Shaping a nanobody against a bacterial DUF1330 protein

The target was a bacterial protein containing a DUF1330 domain, and the binder was a nanobody.

Target sequence: MSAYLIVEFTVKDPETYRERYAPIAGQTAKQHAGEVIAGNREFLHGDGSLTSGALVRFTDRETALRWYNSPEFQQLIDVRGVAMDARFSLLDGLPMRADDVRQPV

Starting nanobody: EVQLVESGGGLVQPGGSLRLSCAASGYTFSRVEMGWYRQAPGKGREFVAAIGSYGDTHYADSVKGRFTISRDNSKNTVYLQMNSLRAEDTAVYYCAAIRGLFTADFYWGQGTQVTVSS

Folding the sequences together gives this model.
């Protein structure tokens, strides 16, 4: 079943984000079949201070965690902390009906 | 393309107030995060405040309670209300538009000078 990463974030250092984090982090996610499938998050209710959100789909939870814990992504931790404030969480996909899943790749 | 123009900077005494504006052009303003950043002489650019496309805000600890970011999507404008200004707030203030988690798209304005001096 697909797994979904929720990333909430605020960019603190746009030049570090642009030059040293975002494209590189994106490439590591793509190498593990991660795909950004939603963004432009509206915060509707609760206790929150971050300004943006995105949803990344992976093939399964194991693949998402393999990416998250990979040397190439983990090497970005210090740069990520300079570039942005962020919260990452991982959700399991729920079973879907066959008719709901027959979209082309 | 996005173009950003800051205004509202000036010379002010400690404890004073200023309101900065950032006028944006480029037809996706309502879909981008906007931020204010500042650069003091001899230092790197540092984060001040950000506001999401739907109005969520985030502040640097050094400005919480003193600065307020807001946006008016009908005017394509983001604002920074700066109260209780201190000498350490002296900097060139830049606005920026930023998009996407893994994209590197962002745009800077040209900056407006804020000087807090007695």
């Amino acid at each position: 079943m697909s797994a979904y990463l929720i990333v909430e974030f605020t960019v603190k250092d746009p030049e570090t984000y642009r030059e040293r984090y975002a494209p590189i982090a994106g490439q590591t996610a793509k190498q593990h079949a991660g795909e950004v499938i939603a963004g432009n998050r509206e915060f509707l209710h609760g206790d929150g201070s971050l300004t943006s959100g995105a949803l990344v789909r992976f093939t399964d939870r194991e693949t998402a965690l393999r990416w998250y814990n990979s040397p190439e992504f983990q090497q970005l931790i210090d740069v990520r902390g300079v570039a942005m404030d962020a919260r990452f969480s991982l959700l399991d996909g729920l079973p879907m009906r066959a008719d709901d899943v027959r979209q082309p790749v | 393309e996005v173009q950003l123009v800051e205004s509202g900077g000036g010379l002010v005494q400690p404890g004073g107030s200023l309101r900065l504006s950032c006028a944006a052009s480029g037809y996706t303003f309502s879909r981008v995060e906007m931020g204010w950043y500042r650069q003091a002489p001899g230092k790197g650019r540092e984060f001040v405040a950000a506001i999401g496309s739907y109005g969520d805000t985030h502040y640097a600890d050094s400005v919480k309670g003193r600065f307020t970011i807001s946006r008016d999507n009908s005017k394509n404008t983001v604002y920074l209300q700066m109260n209780s200004l201190r000498a350490e707030d002296t900097a060139v203030y830049y606005c920026a538009a930023i998009r996407g988690l893994f994209t590197a798209d962002f745009y800077w304005g040209q900056g407006t000078q804020v000087t807090v001096s007695s």

The site spanned the target's strands around F9 and S52, helices running from about P14 to A29, and loops around R41 and S49. Numbering is sequential along each chain and follows no antibody scheme. All structures and binding outcomes here were computed, not measured. Each mutant was built on and compared with the reference, the best design up to that point. Replacements are always in the nanobody, and the residues they touch are the target's.

1. The first mutant combined A to F at position 50, Y to V at 54 and F to Y at 106. In CDR2, A50 had grazed the target's T10 and T51, and Y54 had rested on N40, R41 and E42; in CDR3, F106 had covered P14 and R18. Predicted binding under these replacements was impaired. No reliable complex emerged, leaving the cause unclear.

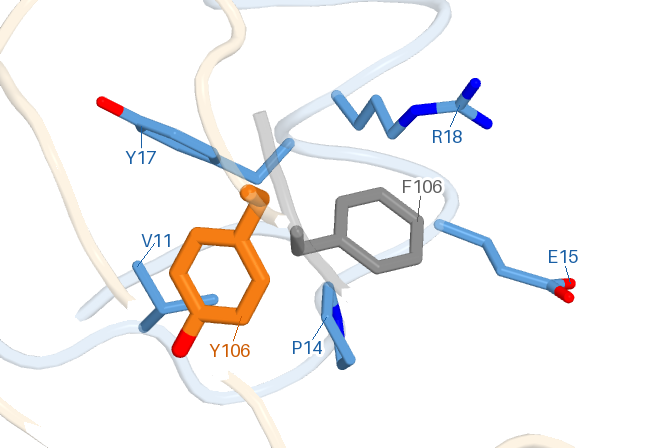
F to Y at position 106 near the target's P14, E15 and R18, with the old side chain gray, the new one orange and target residues blue. The close-ups each come from a single predicted structure, whose polar contacts are dashed; the text counts only contacts that most of the models share.

2. Next came R to Q at position 31, H to I at 58 and F to S at 102. R31 had brushed the target's N40, H58 had hydrogen-bonded to D85 and the S49 backbone, and F102 had lain against A25, G26, A29 and V36. Recognition of the target was predicted to deteriorate. The pose was uncertain, though losing both polar bonds and a large nonpolar ring could plausibly have hurt.

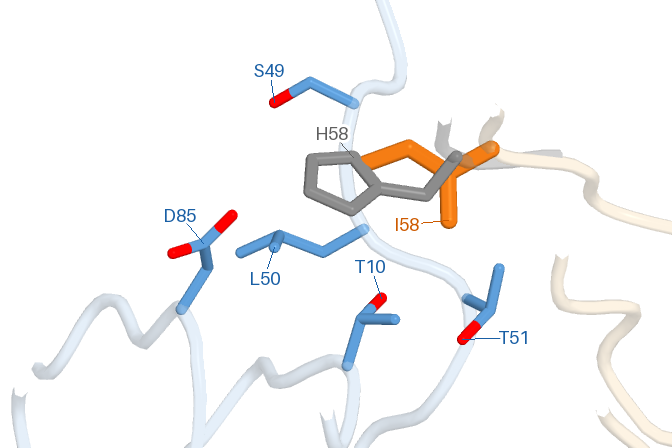
H to I at position 58, with the target's T10, S49 and D85.

3. This mutant carried Y to R at position 54, L to F at 101 and F to S at 106. Y54 and F106 sat as before, while L101 had nestled among the target's V7, F9 and A54. Following these replacements, predicted binding was greatly reduced. With no trustworthy pose, none could be singled out.

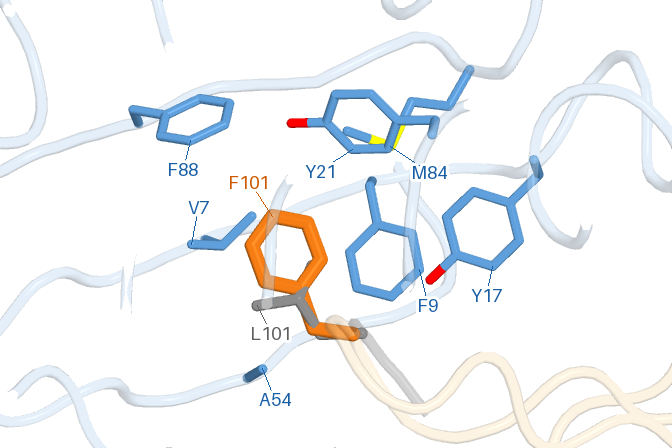
L to F at position 101, among the target's V7, F9 and A54.

4. Here the replacements were D to N at position 56, A to D at 104 and F to L at 106. D56 had formed a salt bridge with the target's R41, A104 had touched R18 and P23, and F106 had met P14 and R18. Binding-wise, the mutant was predicted to be improved, and it became the reference. N56 traded the salt bridge for hydrogen bonds to the G48 and L50 backbone, D104 stayed against R18, and L106 added E15. An amide, which can donate hydrogen bonds, may have suited that loop, but the credit could not be divided.

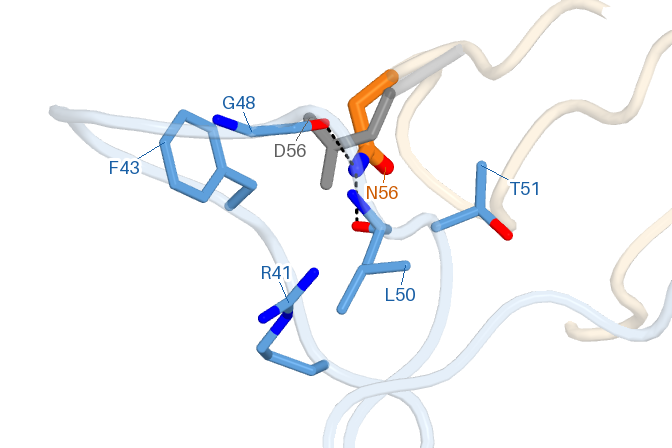
D to N at position 56, with the target's R41, G48 and L50.

5. H to N at position 58 was joined by G to I at 100 and L to Y at 106. H58 had bonded to the target's S49 and D85, the G100 backbone to Y17, and L106 had touched P14, E15 and R18. Modelled binding was impaired. N58 lost D85, I100 lost the Y17 bond and Y106 lost E15, any of which might have mattered.

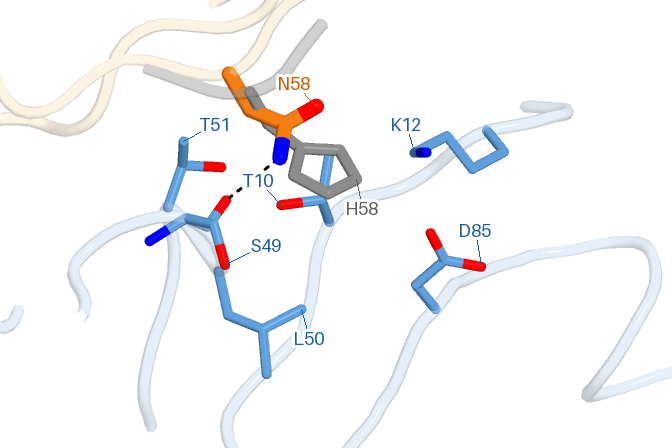
H to N at position 58, near the target's S49 and D85.

6. The replacements were R to Y at position 31, T to Q at 57 and L to S at 101. R31 had leaned on the target's N40, T57 had skimmed G48, S49 and T51, and L101 had contacted V7, F9 and A54. Recognition was expected to deteriorate sharply. Y31 and Q57 kept the same neighbors, but S101 reached only F9. A small polar side chain probably left this hydrophobic patch underfilled.

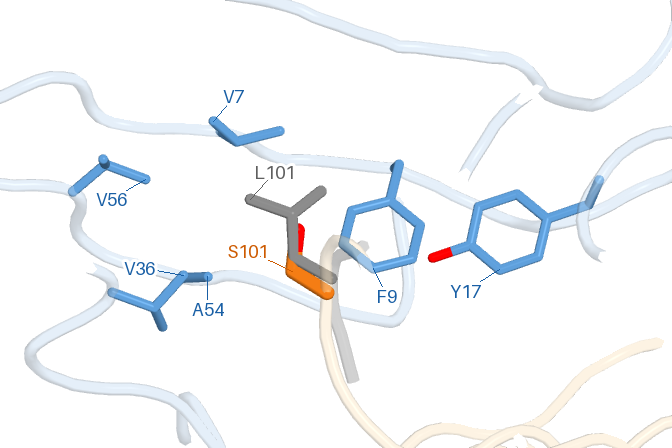
L to S at position 101, with the target's V7, F9 and A54.

7. H to R at position 58 was made alone. The histidine had rested on the target's T10 and bonded to S49 and D85. Following the replacement, predicted binding was enhanced, and this became the reference. R58 kept the S49 backbone bond, added packing on L50 and formed a salt bridge with D85. Its reach and positive charge likely suited that acidic residue.

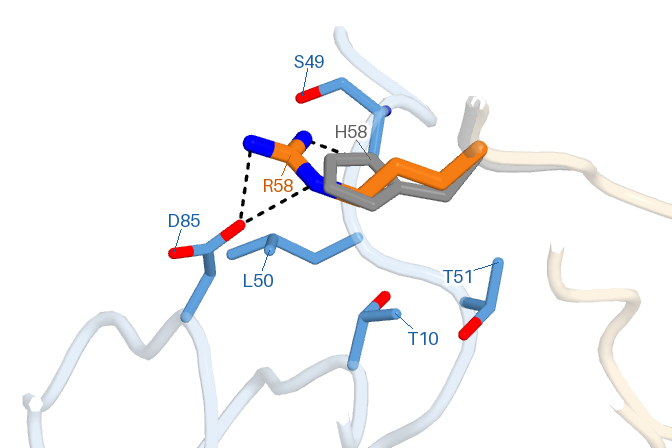
H to R at position 58, beside the target's S49, L50 and D85.

8. G to T at position 100 altered a residue whose backbone had bonded to the target's Y17. Binding-wise, the mutant was predicted to be impaired. That bond survived and the nanobody's R45 gained a salt bridge with E15, but its D104, L106 and W108 lost contacts with R18 or E15. A side chain here may have disturbed the shape of CDR3.

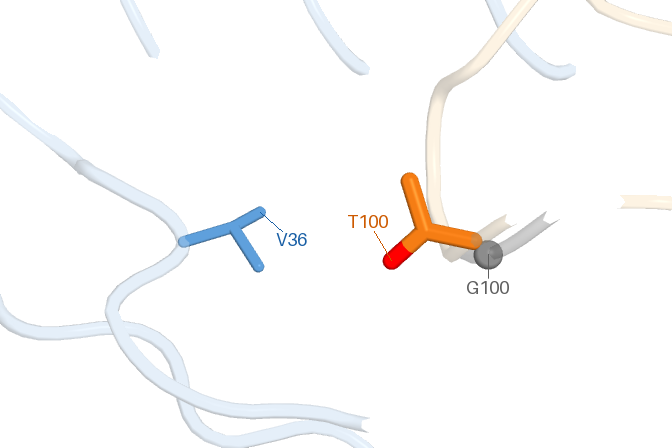
G to T at position 100, near the target's V36.

9. This mutant combined I to H at position 98, F to W at 102 and L to I at 106. I98 had touched the target's V11, P14 and Y17, F102 the patch around A29, and L106 the P14 helix. Predicted binding was about preserved, and the reference stayed. W102 additionally reached A22, V56 and W67, while H98 exchanged P14 and Y17 for F9, and I106 lost E15. These shifts either balanced or mattered little.

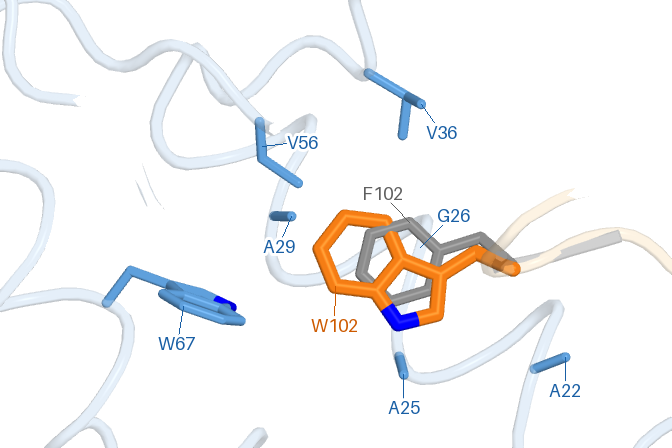
F to W at position 102, with the target's A22, A29, V56 and W67.

10. Next were E to V at position 33, I to N at 51 and R to F at 58. E33 had hydrogen-bonded to the target's T51 and S52, the nanobody's I51 had scarcely met T51, and R58 had paired with D85. Recognition was predicted to deteriorate greatly. The pose shifted, with V33 and N51 making little contact and F58 lying on F43, S49, L50 and T51. Stripping two polar anchors was a likely cause.

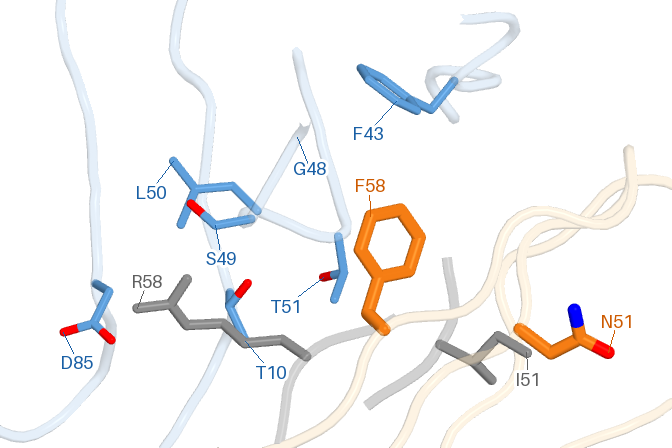
R to F at position 58 and I to N at 51, near the target's F43, T51 and D85.

11. T to I at position 57 changed a residue that had only skimmed the target's G48, S49 and T51. Following it, computed binding was reduced. I57 still grazed G48 and T51, so the contacts offered little explanation.

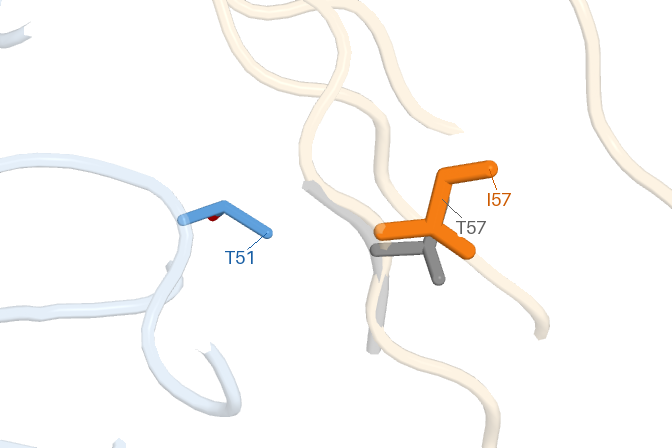
T to I at position 57, beside the target's T51.

12. This mutant carried E to S at position 33, I to M at 98 and G to I at 100. E33 had bonded to the target's T51 and S52, I98 had touched V11, P14 and Y17, and G100 had bonded to Y17. Binding-wise, it was predicted to be severely impaired. S33 still bonded to S52 and reached the T51 backbone, but M98 lost P14, I100 lost its bond, and CDR2 slipped off N40. The damage may have been cumulative.

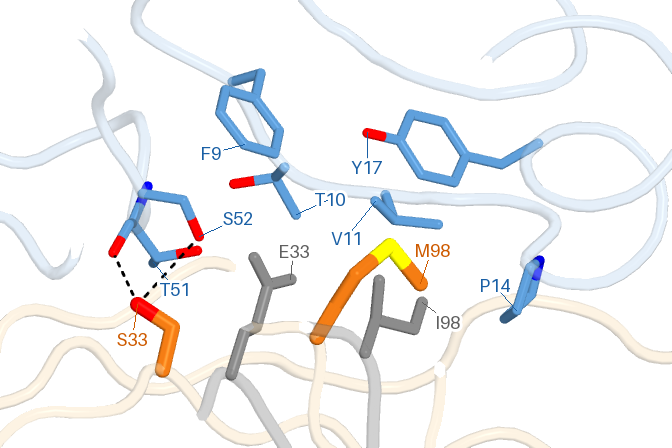
E to S at position 33 and I to M at 98, with the target's V11, P14, Y17, T51 and S52.

13. G to A at position 100 added just a methyl group to the residue bonded to the target's Y17. Predicted binding was impaired. The bond remained, but neighboring CDR3 contacts rearranged and the nanobody's S53 lost N40. Together with the threonine and isoleucine mutants, this suggested that the loop needed glycine's smallness or backbone freedom.

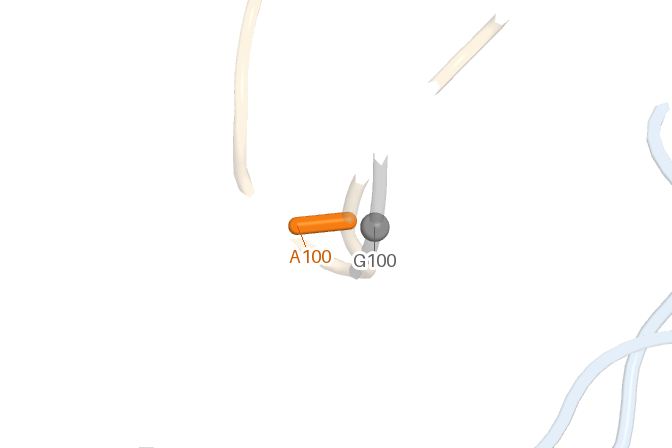
G to A at position 100, with no target residue near enough to draw.

14. Y to D at position 54 removed the ring that had rested on the target's N40, R41 and E42. Recognition was expected to deteriorate steeply. D54 touched E42 and F43 and bonded to the F43 backbone, while the nanobody's S53 again lost N40. Giving up the ring and placing a negative charge beside E42 probably both cost something.

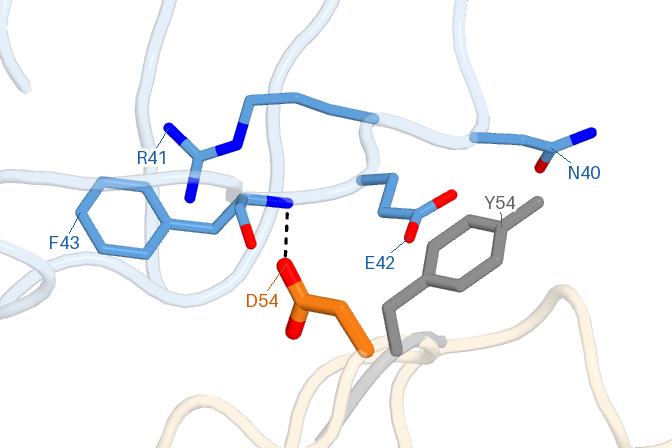
Y to D at position 54, along the target's N40 to F43.

15. The replacements were V to A at position 32, Y to H at 54 and D to A at 104. V32 had made no lasting target contact, Y54 had covered N40 to E42, and D104 had touched R18 and P23. Following these changes, predicted binding was enhanced, giving a new reference. H54 hydrogen-bonded to both the backbone and side chain of N40, A32 stayed clear of the target, and A104 made only glancing contact. A compact polar ring plausibly suited N40, though it was never tested alone.

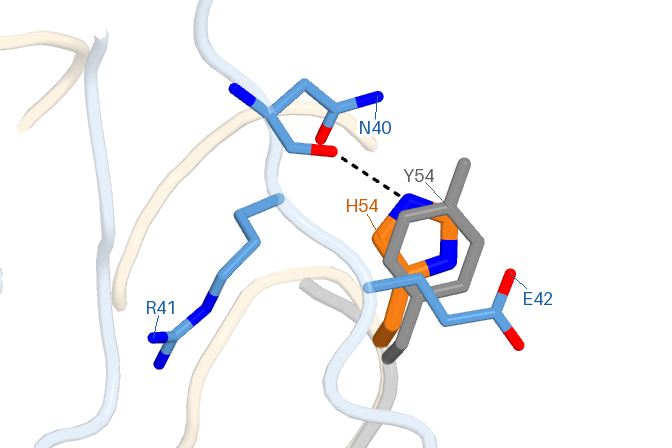
Y to H at position 54, with the target's N40, R41 and E42.

16. F to W at position 102 was now made by itself, where phenylalanine had contacted the target's A25, G26, A29 and V36. Binding-wise, the mutant was predicted to be essentially unchanged, and F102 was kept. Tryptophan again added A22, V56 and W67, so the patch apparently accepted a larger ring without rewarding it.

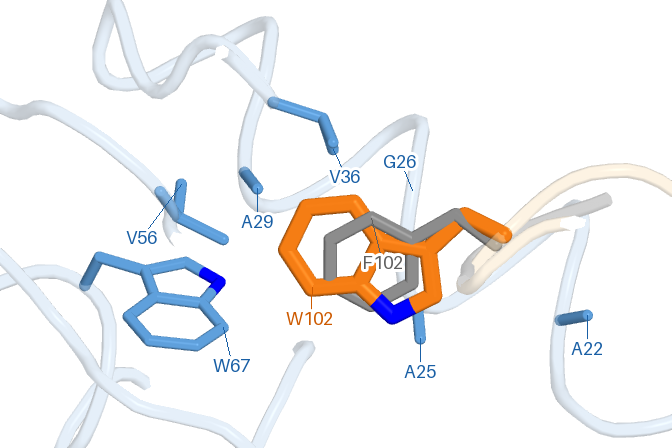
F to W at position 102, among the target's A25, G26, V36 and W67.

17. R to I at position 58 replaced the residue that had bonded to the target's S49 and paired with D85. Modelled binding was impaired. I58 merely rested on S49 and T51, supporting the inference that this position benefited from a polar link to D85.

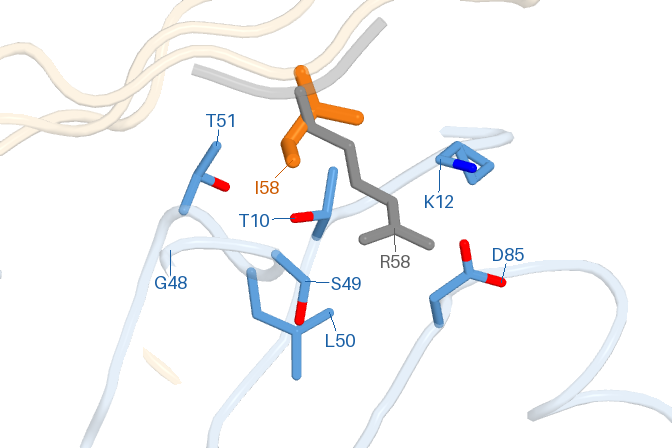
R to I at position 58, near the target's S49, T51 and D85.

The best design was mutant 15, with a confidently modelled interface and predicted binding far better than the start. It carried V to A at position 32, Y to H at 54, D to N at 56, H to R at 58 and F to L at 106, while 104 had returned to alanine.

Final nanobody: EVQLVESGGGLVQPGGSLRLSCAASGYTFSRAEMGWYRQAPGKGREFVAAIGSHGNTRYADSVKGRFTISRDNSKNTVYLQMNSLRAEDTAVYYCAAIRGLFTADLYWGQGTQVTVSS

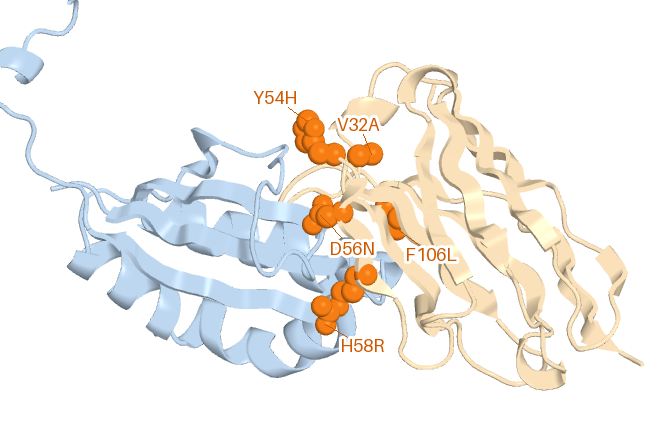
The final complex, with the target pale blue, the nanobody pale orange and side chains differing from the start as orange spheres.

Against this target, the predictions favored polar contacts from CDR1 and CDR2 and hydrophobic packing from CDR3. The clearest preferences were a long, positive arginine at nanobody position 58 for the target's D85, and glycine at 100. Position 102 took either F or W against the patch around A29. With less certainty, since they changed only in combinations, the predictions favored E33 for the target's T51 and S52, H54 for N40, N56 for the G48 and L50 backbone, L101 for V7, F9 and A54, and I98 and L106 along the P14 helix. The unaltered framework residues Y37, F47 and W108 covered the target from T10 to P14. The choices to avoid were aspartate at 54, isoleucine at 57, a nonpolar residue at 58, any side chain at 100 and probably a small polar residue at 101 or 102.